# Nanobody design against the restriction alleviation protein Lar

The target is the restriction alleviation protein Lar from Lachnospiraceae, possibly a single domain of it.

Target sequence: MRKEWIDIIPQIANDFDSIHQIKCPNCGKNEMEYIYIGDKKTKIGYLQIWCNECLKGIYVSRAVAPQNARFVTYDDDLKNIVPKYEFIEG

Starting nanobody, numbered sequentially like the target: QVQLQESGGGLVQAGSSLRLACAATGSTLSIAFMGWYRQAPGKQRGMVAIITKGGLTFYADSVKGRFTISRDNAKNTVYLQMNSLKPEDTATYYCHAFDQSSDDPPGGLESYWGQGTQVTVSS

Predicted starting complex, target first:
């Protein structure tokens, strides 16, 4: 299970809209979403990927946001942007 | 943790080839995939190529058909063969690894970056 979640990352690295074509590895629904949360200047921060249906997900530290990625800063109201999700276990 | 060392950059003429290498050392068993990103002056860092542990490859559209990523699993080294180089390929090329270690951060993944190697393609 964790491997399938990790493999989402290279699939969307070139084309962010591709996440909306990926079914959740846990529940199979088309409810996948992502966001980058990070430093405004460097764009370095956390990539979060989750399923809005089953509320499972993963995150990546020290990620660099691509130019067109959804990006918010640590000053934004994150609870309205990223739901509380559980980390996928291997 | 993981240390990444790039090599193989340089100054070449348009139409030439270069081969970049990136050796990973340290706690390399936890590396999920490796790849190359590049950054030209005034631009954000962008993906060039990624290779997974299982050998699947992904390429940016701008390099597809000209660049080939490969992996030597025994040495934890990835290579980027860059053919038919163009002035637009001029950039600092960074090696990247996704580490699935649970220690930093807990339950997550971590990106590691090399220091970069310069590729300059003159017309």
């Amino acid at each position: 299970m964790r491997k399938e979640w990790i493999d989402i990352i290279p699939q969307i690295a070139n084309d962010f809209d591709s996440i909306h074509q990926i079914k959740c590895p846990n529940c199979g629904k088309n409810e996948m979403e992502y966001i980058y949360i990070g430093d405004k200047k460097t764009k370095i921060g956390y990539l979060q990927i989750w399923c809005n249906e089953c509320l499972k997900g993963i995150y990546v530290s020290r990620a660099v946001a691509p130019q067109n990625a959804r990006f918010v800063t640590y000053d934004d109201d994150l609870k309205n942007i990223v739901p509380k999700y559980e980390f996928i276990e291997g | 943790q993981v240390q990444l060392q790039e090599s193989g950059g340089g100054l070449v003429q348009a139409g030439s080839s270069l081969r970049l290498a990136c050796a990973a050392t340290g706690s390399t068993l936890s590396i999920a995939f490796m790849g190359w990103y590049r950054q030209a002056p005034g631009k954000q860092r962008g993906m060039v190529a990624i290779i997974t542990k299982g050998g699947l490859t992904f390429y940016a559209d701008s390099v597809k058909g000209r660049f080939t990523i490969s992996r030597d699993n025994a040495k934890n080294t990835v290579y980027l063969q860059m053919n038919s180089l163009k002035p637009e390929d001029t950039a600092t090329y960074y090696c990247h690894a996704f580490d699935q270690s649970s220690d930093d951060p807990p339950g997550g993944l971590e990106s590691y970056w090399g220091q970069g190697t310069q590729v300059t393609v003159s017309s």

All structures here are modeled, and every effect on binding is a prediction drawn from them, not a measurement.

## 1. F33A, P105H, L109R

The starting design is the first running best. Its F33 (CDR1) rests on target helix residues I6, I9 and P10. In CDR3, P105 touches target Y59, while L109 packs against target I6 and V60 and pairs its backbone with Y59 and S61.

Following these mutations, the target is predicted to be bound worse than by the running best. No reliable pose emerges. Shrinking F33 and charging position 109 may both weaken hydrophobic packing.

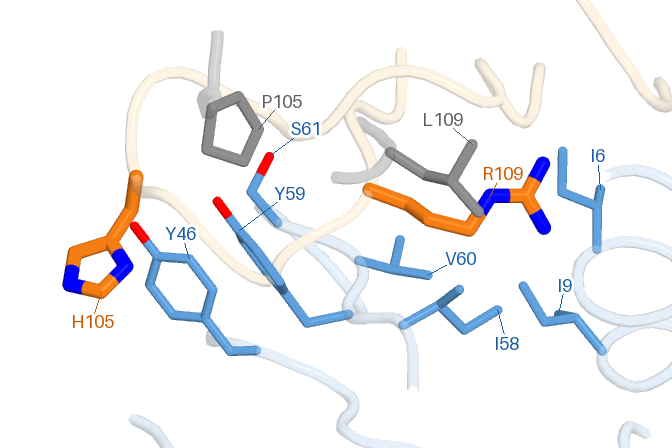
L109R and P105H overlaid on the earlier pose near target I6, Y59 and V60, with old side chains gray, new ones orange and target residues blue. In every panel, a dashed line is a polar contact in that particular model; the discussion ignores those that don't recur across predictions.

## 2. P105R, G107A, S111D

In CDR3, P105 contacts target Y59, and the G107 backbone hydrogen-bonds to target R2. S111 pairs backbones with target S61 and leans on R62.

With these mutations in place, predicted binding is weaker than for the running best. The placement is uncertain, so the cause cannot be traced.

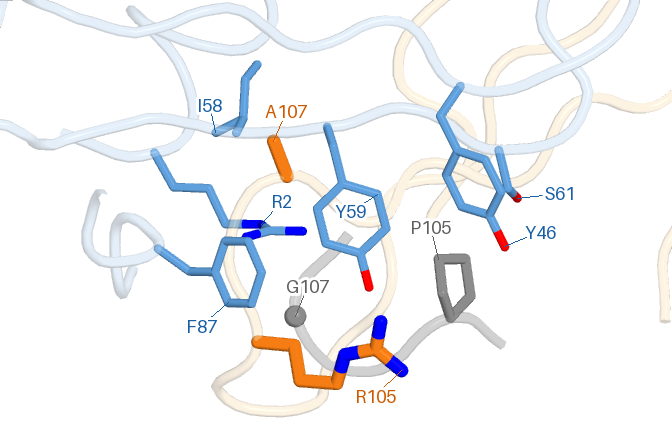
G107A and P105R overlaid on the earlier pose near target R2, Y59 and F87.

## 3. A32L, F33N, P105G

Binder A32 grazes target I6, F33 covers I6, I9 and P10, and P105 meets Y59.

The combination is likely detrimental to binding, relative to the running best. It has no dependable pose. A polar asparagine may be a poor cover for this hydrophobic helix face.

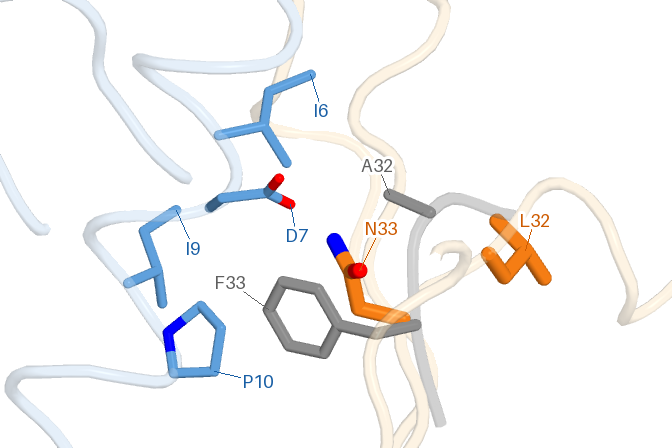
F33N and A32L overlaid on the earlier pose beside target I6, I9 and P10.

## 4. G107L, G108E

Both CDR3 glycines hydrogen-bond to target R2 through their backbones.

Following these mutations, the target is expected to be bound worse than by the running best. The model cannot place the variant with confidence. Losing both glycines may restrict the loop's shape.

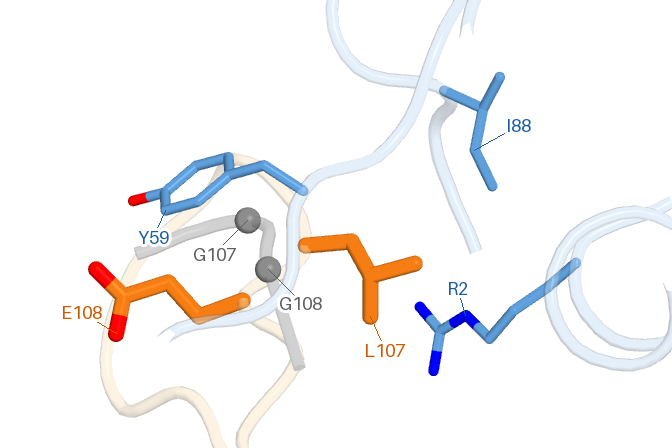
G107L and G108E with target R2, Y59 and I88.

## 5. Q100D, P105R, G108E

In CDR3, Q100 lies against target I6, P105 against Y59, and the G108 backbone bonds to R2.

With these mutations in place, predicted binding is stronger than for the running best, and all three carry forward. D100 keeps the I6 contact and forms a salt bridge with target R2. R105 and E108 reach target F87, and E108 hydrogen-bonds to Y59. Framework R45 and D61 gain hydrogen bonds to target Q67 and N14, respectively. Charge pairing plausibly helps, but no mutation is isolated.

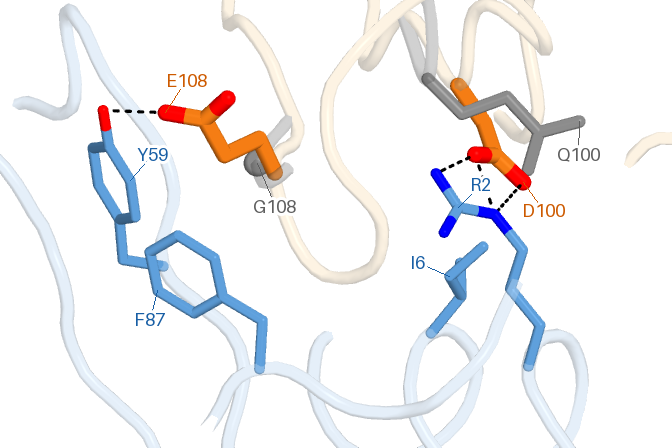
Q100D and G108E with target R2, I6, Y59 and F87.

## 6. F58Y

F58 in CDR2 sits against target helix residues P10 and Q11.

F58Y is likely neutral for binding, so the running best stands. Tyrosine keeps the same contacts, suggesting that the ring does the work and the hydroxyl adds little.

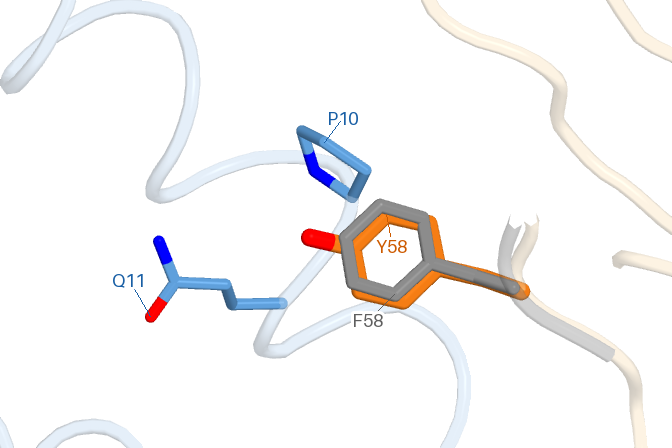
F58Y with target P10 and Q11.

## 7. D99G, E108G

Binder D99 has no lasting target contact. E108 hydrogen-bonds to target Y59 and packs against Y59 and F87.

Following these mutations, the target is predicted to be bound worse than by the running best. G99 also lacks steady contact, and G108 returns to a backbone bond with target R2. Binder R45 loses target V64 and Q67, and D100 loses its packing on R2. Either the missing glutamate contacts or a floppier CDR3 could be responsible.

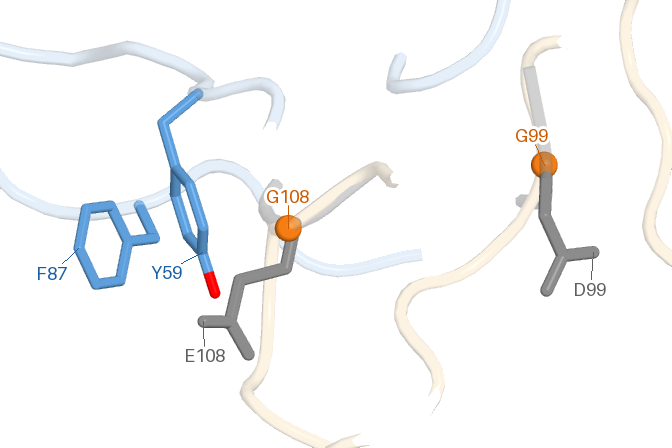
E108G and D99G with target Y59 and F87.

## 8. R105W, L109W, S111W

Binder R105 touches target F87. L109 nestles among target I6, I58 and V60, and both L109 and S111 pair backbones with the target strand.

With these tryptophans in place, modeled binding is weaker than for the running best. No convincing pose is found, perhaps because the large rings crowd the strand pairing.

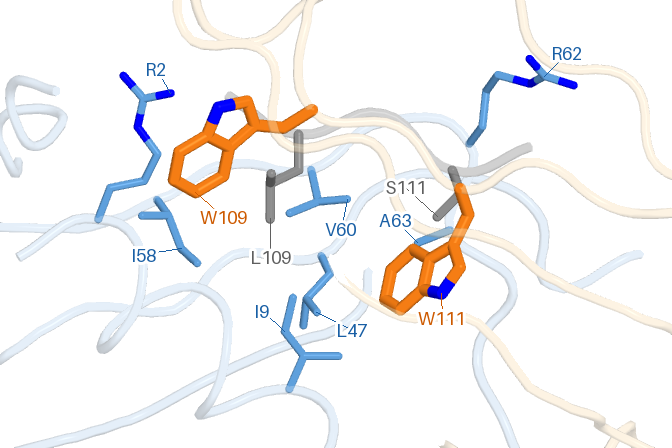
L109W and S111W with target I58, V60 and R62.

## 9. G107R

Binder G107 now makes a backbone hydrogen bond with the backbone of target Y59.

G107R is likely neutral for binding and is not kept. R107 finds no steady partner, and binder L109 also loses its backbone bond to Y59. These bonds appear dispensable.

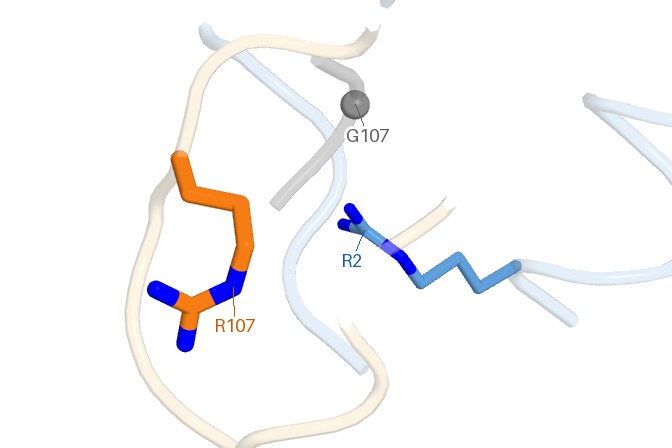
G107R near target R2, with the old binder overlaid on the new pose.

## 10. D100N, G107Y, S111A

Binder D100 forms a salt bridge with target R2 and touches I6. G107 and S111 pair backbones with target Y59 and S61, respectively.

Following these mutations, the target is expected to be bound far worse than by the running best. The pose is unreliable. Neutral asparagine cannot keep the salt bridge, though the other mutations may share the blame.

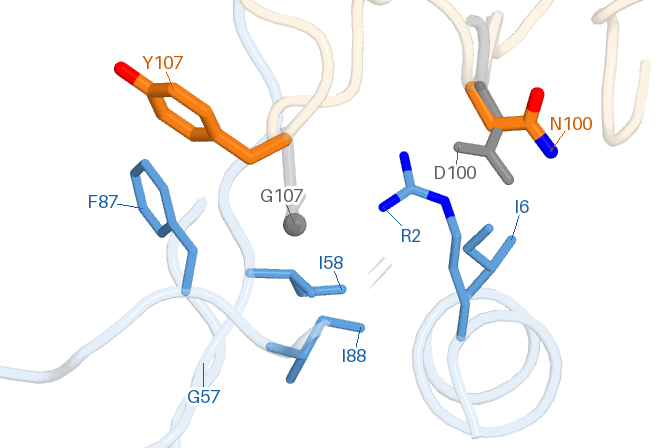
G107Y and D100N overlaid on the earlier pose near target R2, I6 and I88.

## 11. S111N

Binder S111 pairs its backbone with target S61.

With S111N in place, predicted binding is weaker than for the running best. N111 keeps that pairing and adds hydrogen bonds to target S61 and R62, but framework R45 loses its backbone bond to target Q67. The larger side chain may shift the binder, gaining local contacts at a cost elsewhere.

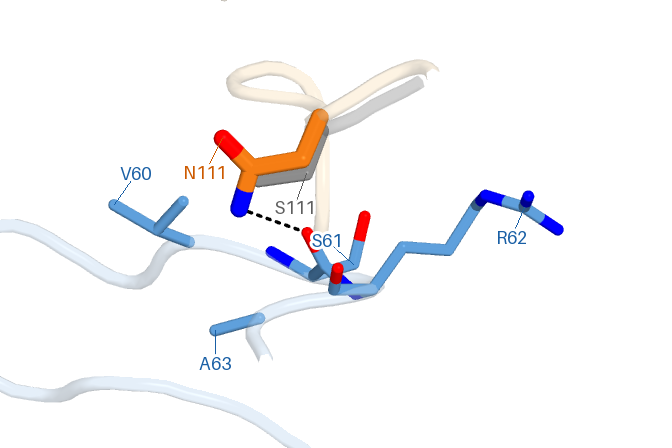
S111N with target V60, S61, R62 and A63.

## 12. A32M, S101G, P106V

Binder A32 and S101 only brush target I6 and R2, respectively, while P106 rests on target E89.

The combination is likely detrimental to binding, relative to the running best. Its placement is uncertain, and these peripheral contacts do not explain the loss.

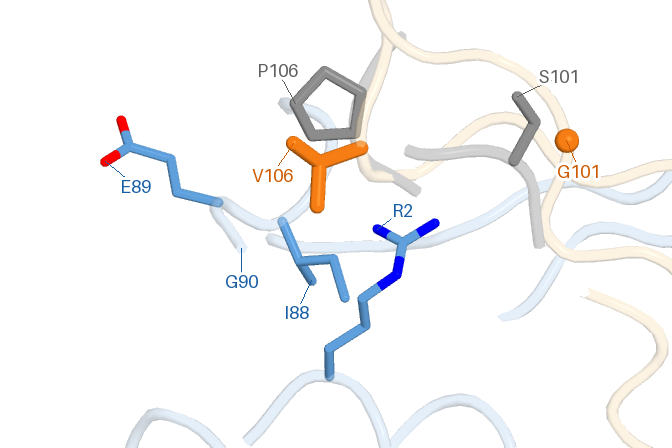
P106V and S101G with target R2, I88, E89 and G90.

## 13. F58L, S111Q

Binder F58 covers target P10 and Q11, and S111 pairs with target S61.

Following these mutations, the target is predicted to be bound far worse than by the running best. No trustworthy pose results. Enlarging position 111 may again be costly, and leucine lacks a flat ring to lay against proline, but the effects cannot be separated.

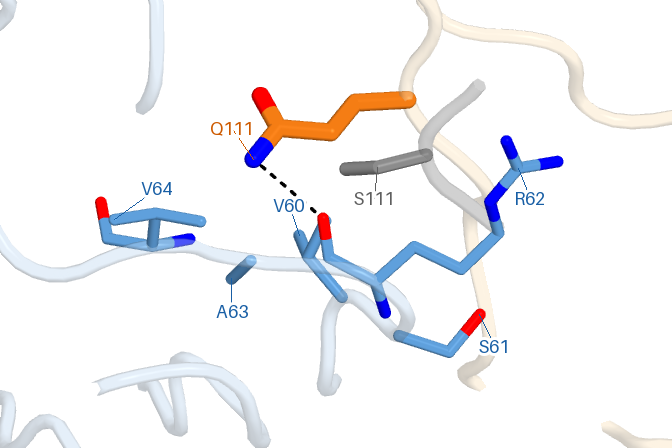
S111Q with target S61, R62 and V64.

## 14. F98L

F98 in CDR3 packs between I9 of the target helix and V60 of the target strand.

With F98L in place, predicted binding is much stronger than for the running best, and the mutation carries forward. L98 keeps only the V60 contact, so added contacts do not explain the gain. A smaller hydrophobic side chain may let the surrounding interface seat more comfortably.

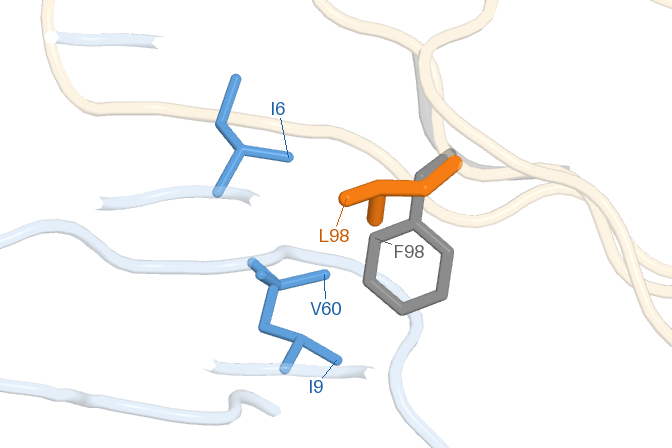
F98L with target I6, I9 and V60.

## 15. P106V, G107I

Binder P106 lightly touches target R2, F87, I88 and G90, and G107 pairs backbones with target Y59.

The pair is likely beneficial for binding, relative to the running best, and both carry forward. V106 has no steady contact, while I107 packs against target I88. Binder S102 gains contact with target R2, L109 loses its backbone bond to Y59, and S111 loses its packing on R62. The new hydrophobic contact may outweigh these losses, though neither mutation is tested alone.

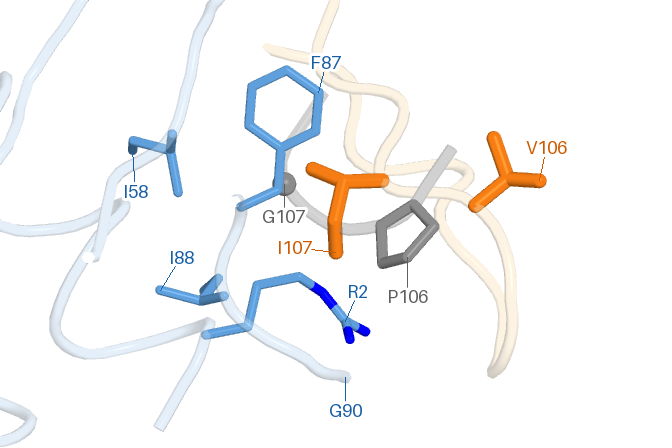
G107I and P106V with target R2, F87, I88 and G90.

## 16. I107T, L109R

Binder I107 rests on target I88. L109 sits among target I6, I58 and V60, with backbone bonds to S61.

Following these mutations, the target is expected to be bound far worse than by the running best. The variant cannot be placed reliably. Both mutations put polar groups on hydrophobic surfaces, and burying arginine is probably especially costly.

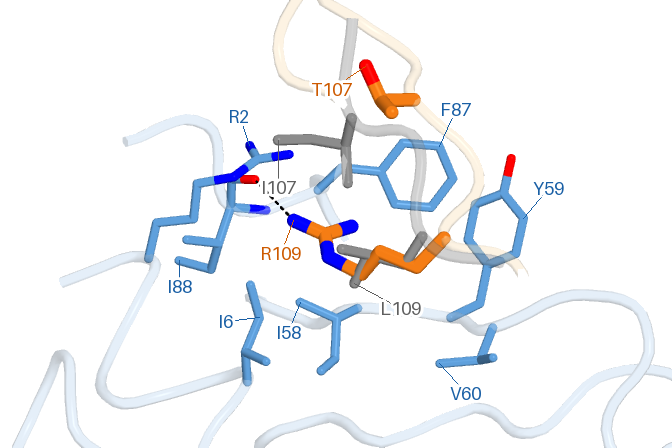
L109R and I107T with target I6, I58, V60 and I88.

## What the target wants from a binder

The overall best is variant 15, which carries F98L, Q100D, P105R, P106V, G107I and G108E. Its modeled interface is confident, and it is predicted to bind far better than the start.

Final sequence: QVQLQESGGGLVQAGSSLRLACAATGSTLSIAFMGWYRQAPGKQRGMVAIITKGGLTFYADSVKGRFTISRDNAKNTVYLQMNSLKPEDTATYYCHALDDSSDDRVIELESYWGQGTQVTVSS

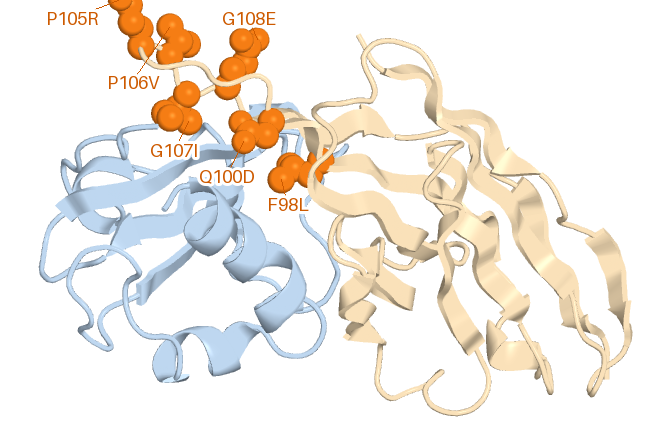
The final complex, with the target pale blue, the binder pale orange and side chains that differ from the start as orange spheres.

The predictions favor hydrophobic cover for the target's helix and neighboring strand. Binder F33, I50 and an aromatic residue at 58 gather around target P10, with M47 on A13. L98 and L109 meet target V60, and I107 reaches I88. The preference for leucine over phenylalanine at 98 is the clearest single result.

Polar contacts frame this core. Acidic binder D100 and E110 pair with target R2 and R62, and the backbones of L109 and S111 bond to target S61. The framework adds R45 to target Q67, D61 to N14, and W113 to R62 and V64. Binder R105, V106 and E108 make no steady final contacts, so their individual value is uncertain.

The predictions disfavor asparagine at 111, and every other replacement of that serine also appears in a weaker variant. On evidence from combined mutations only, they also argue against small or polar residues at 33, removing the charge at 100, and arginine or tryptophan at 109.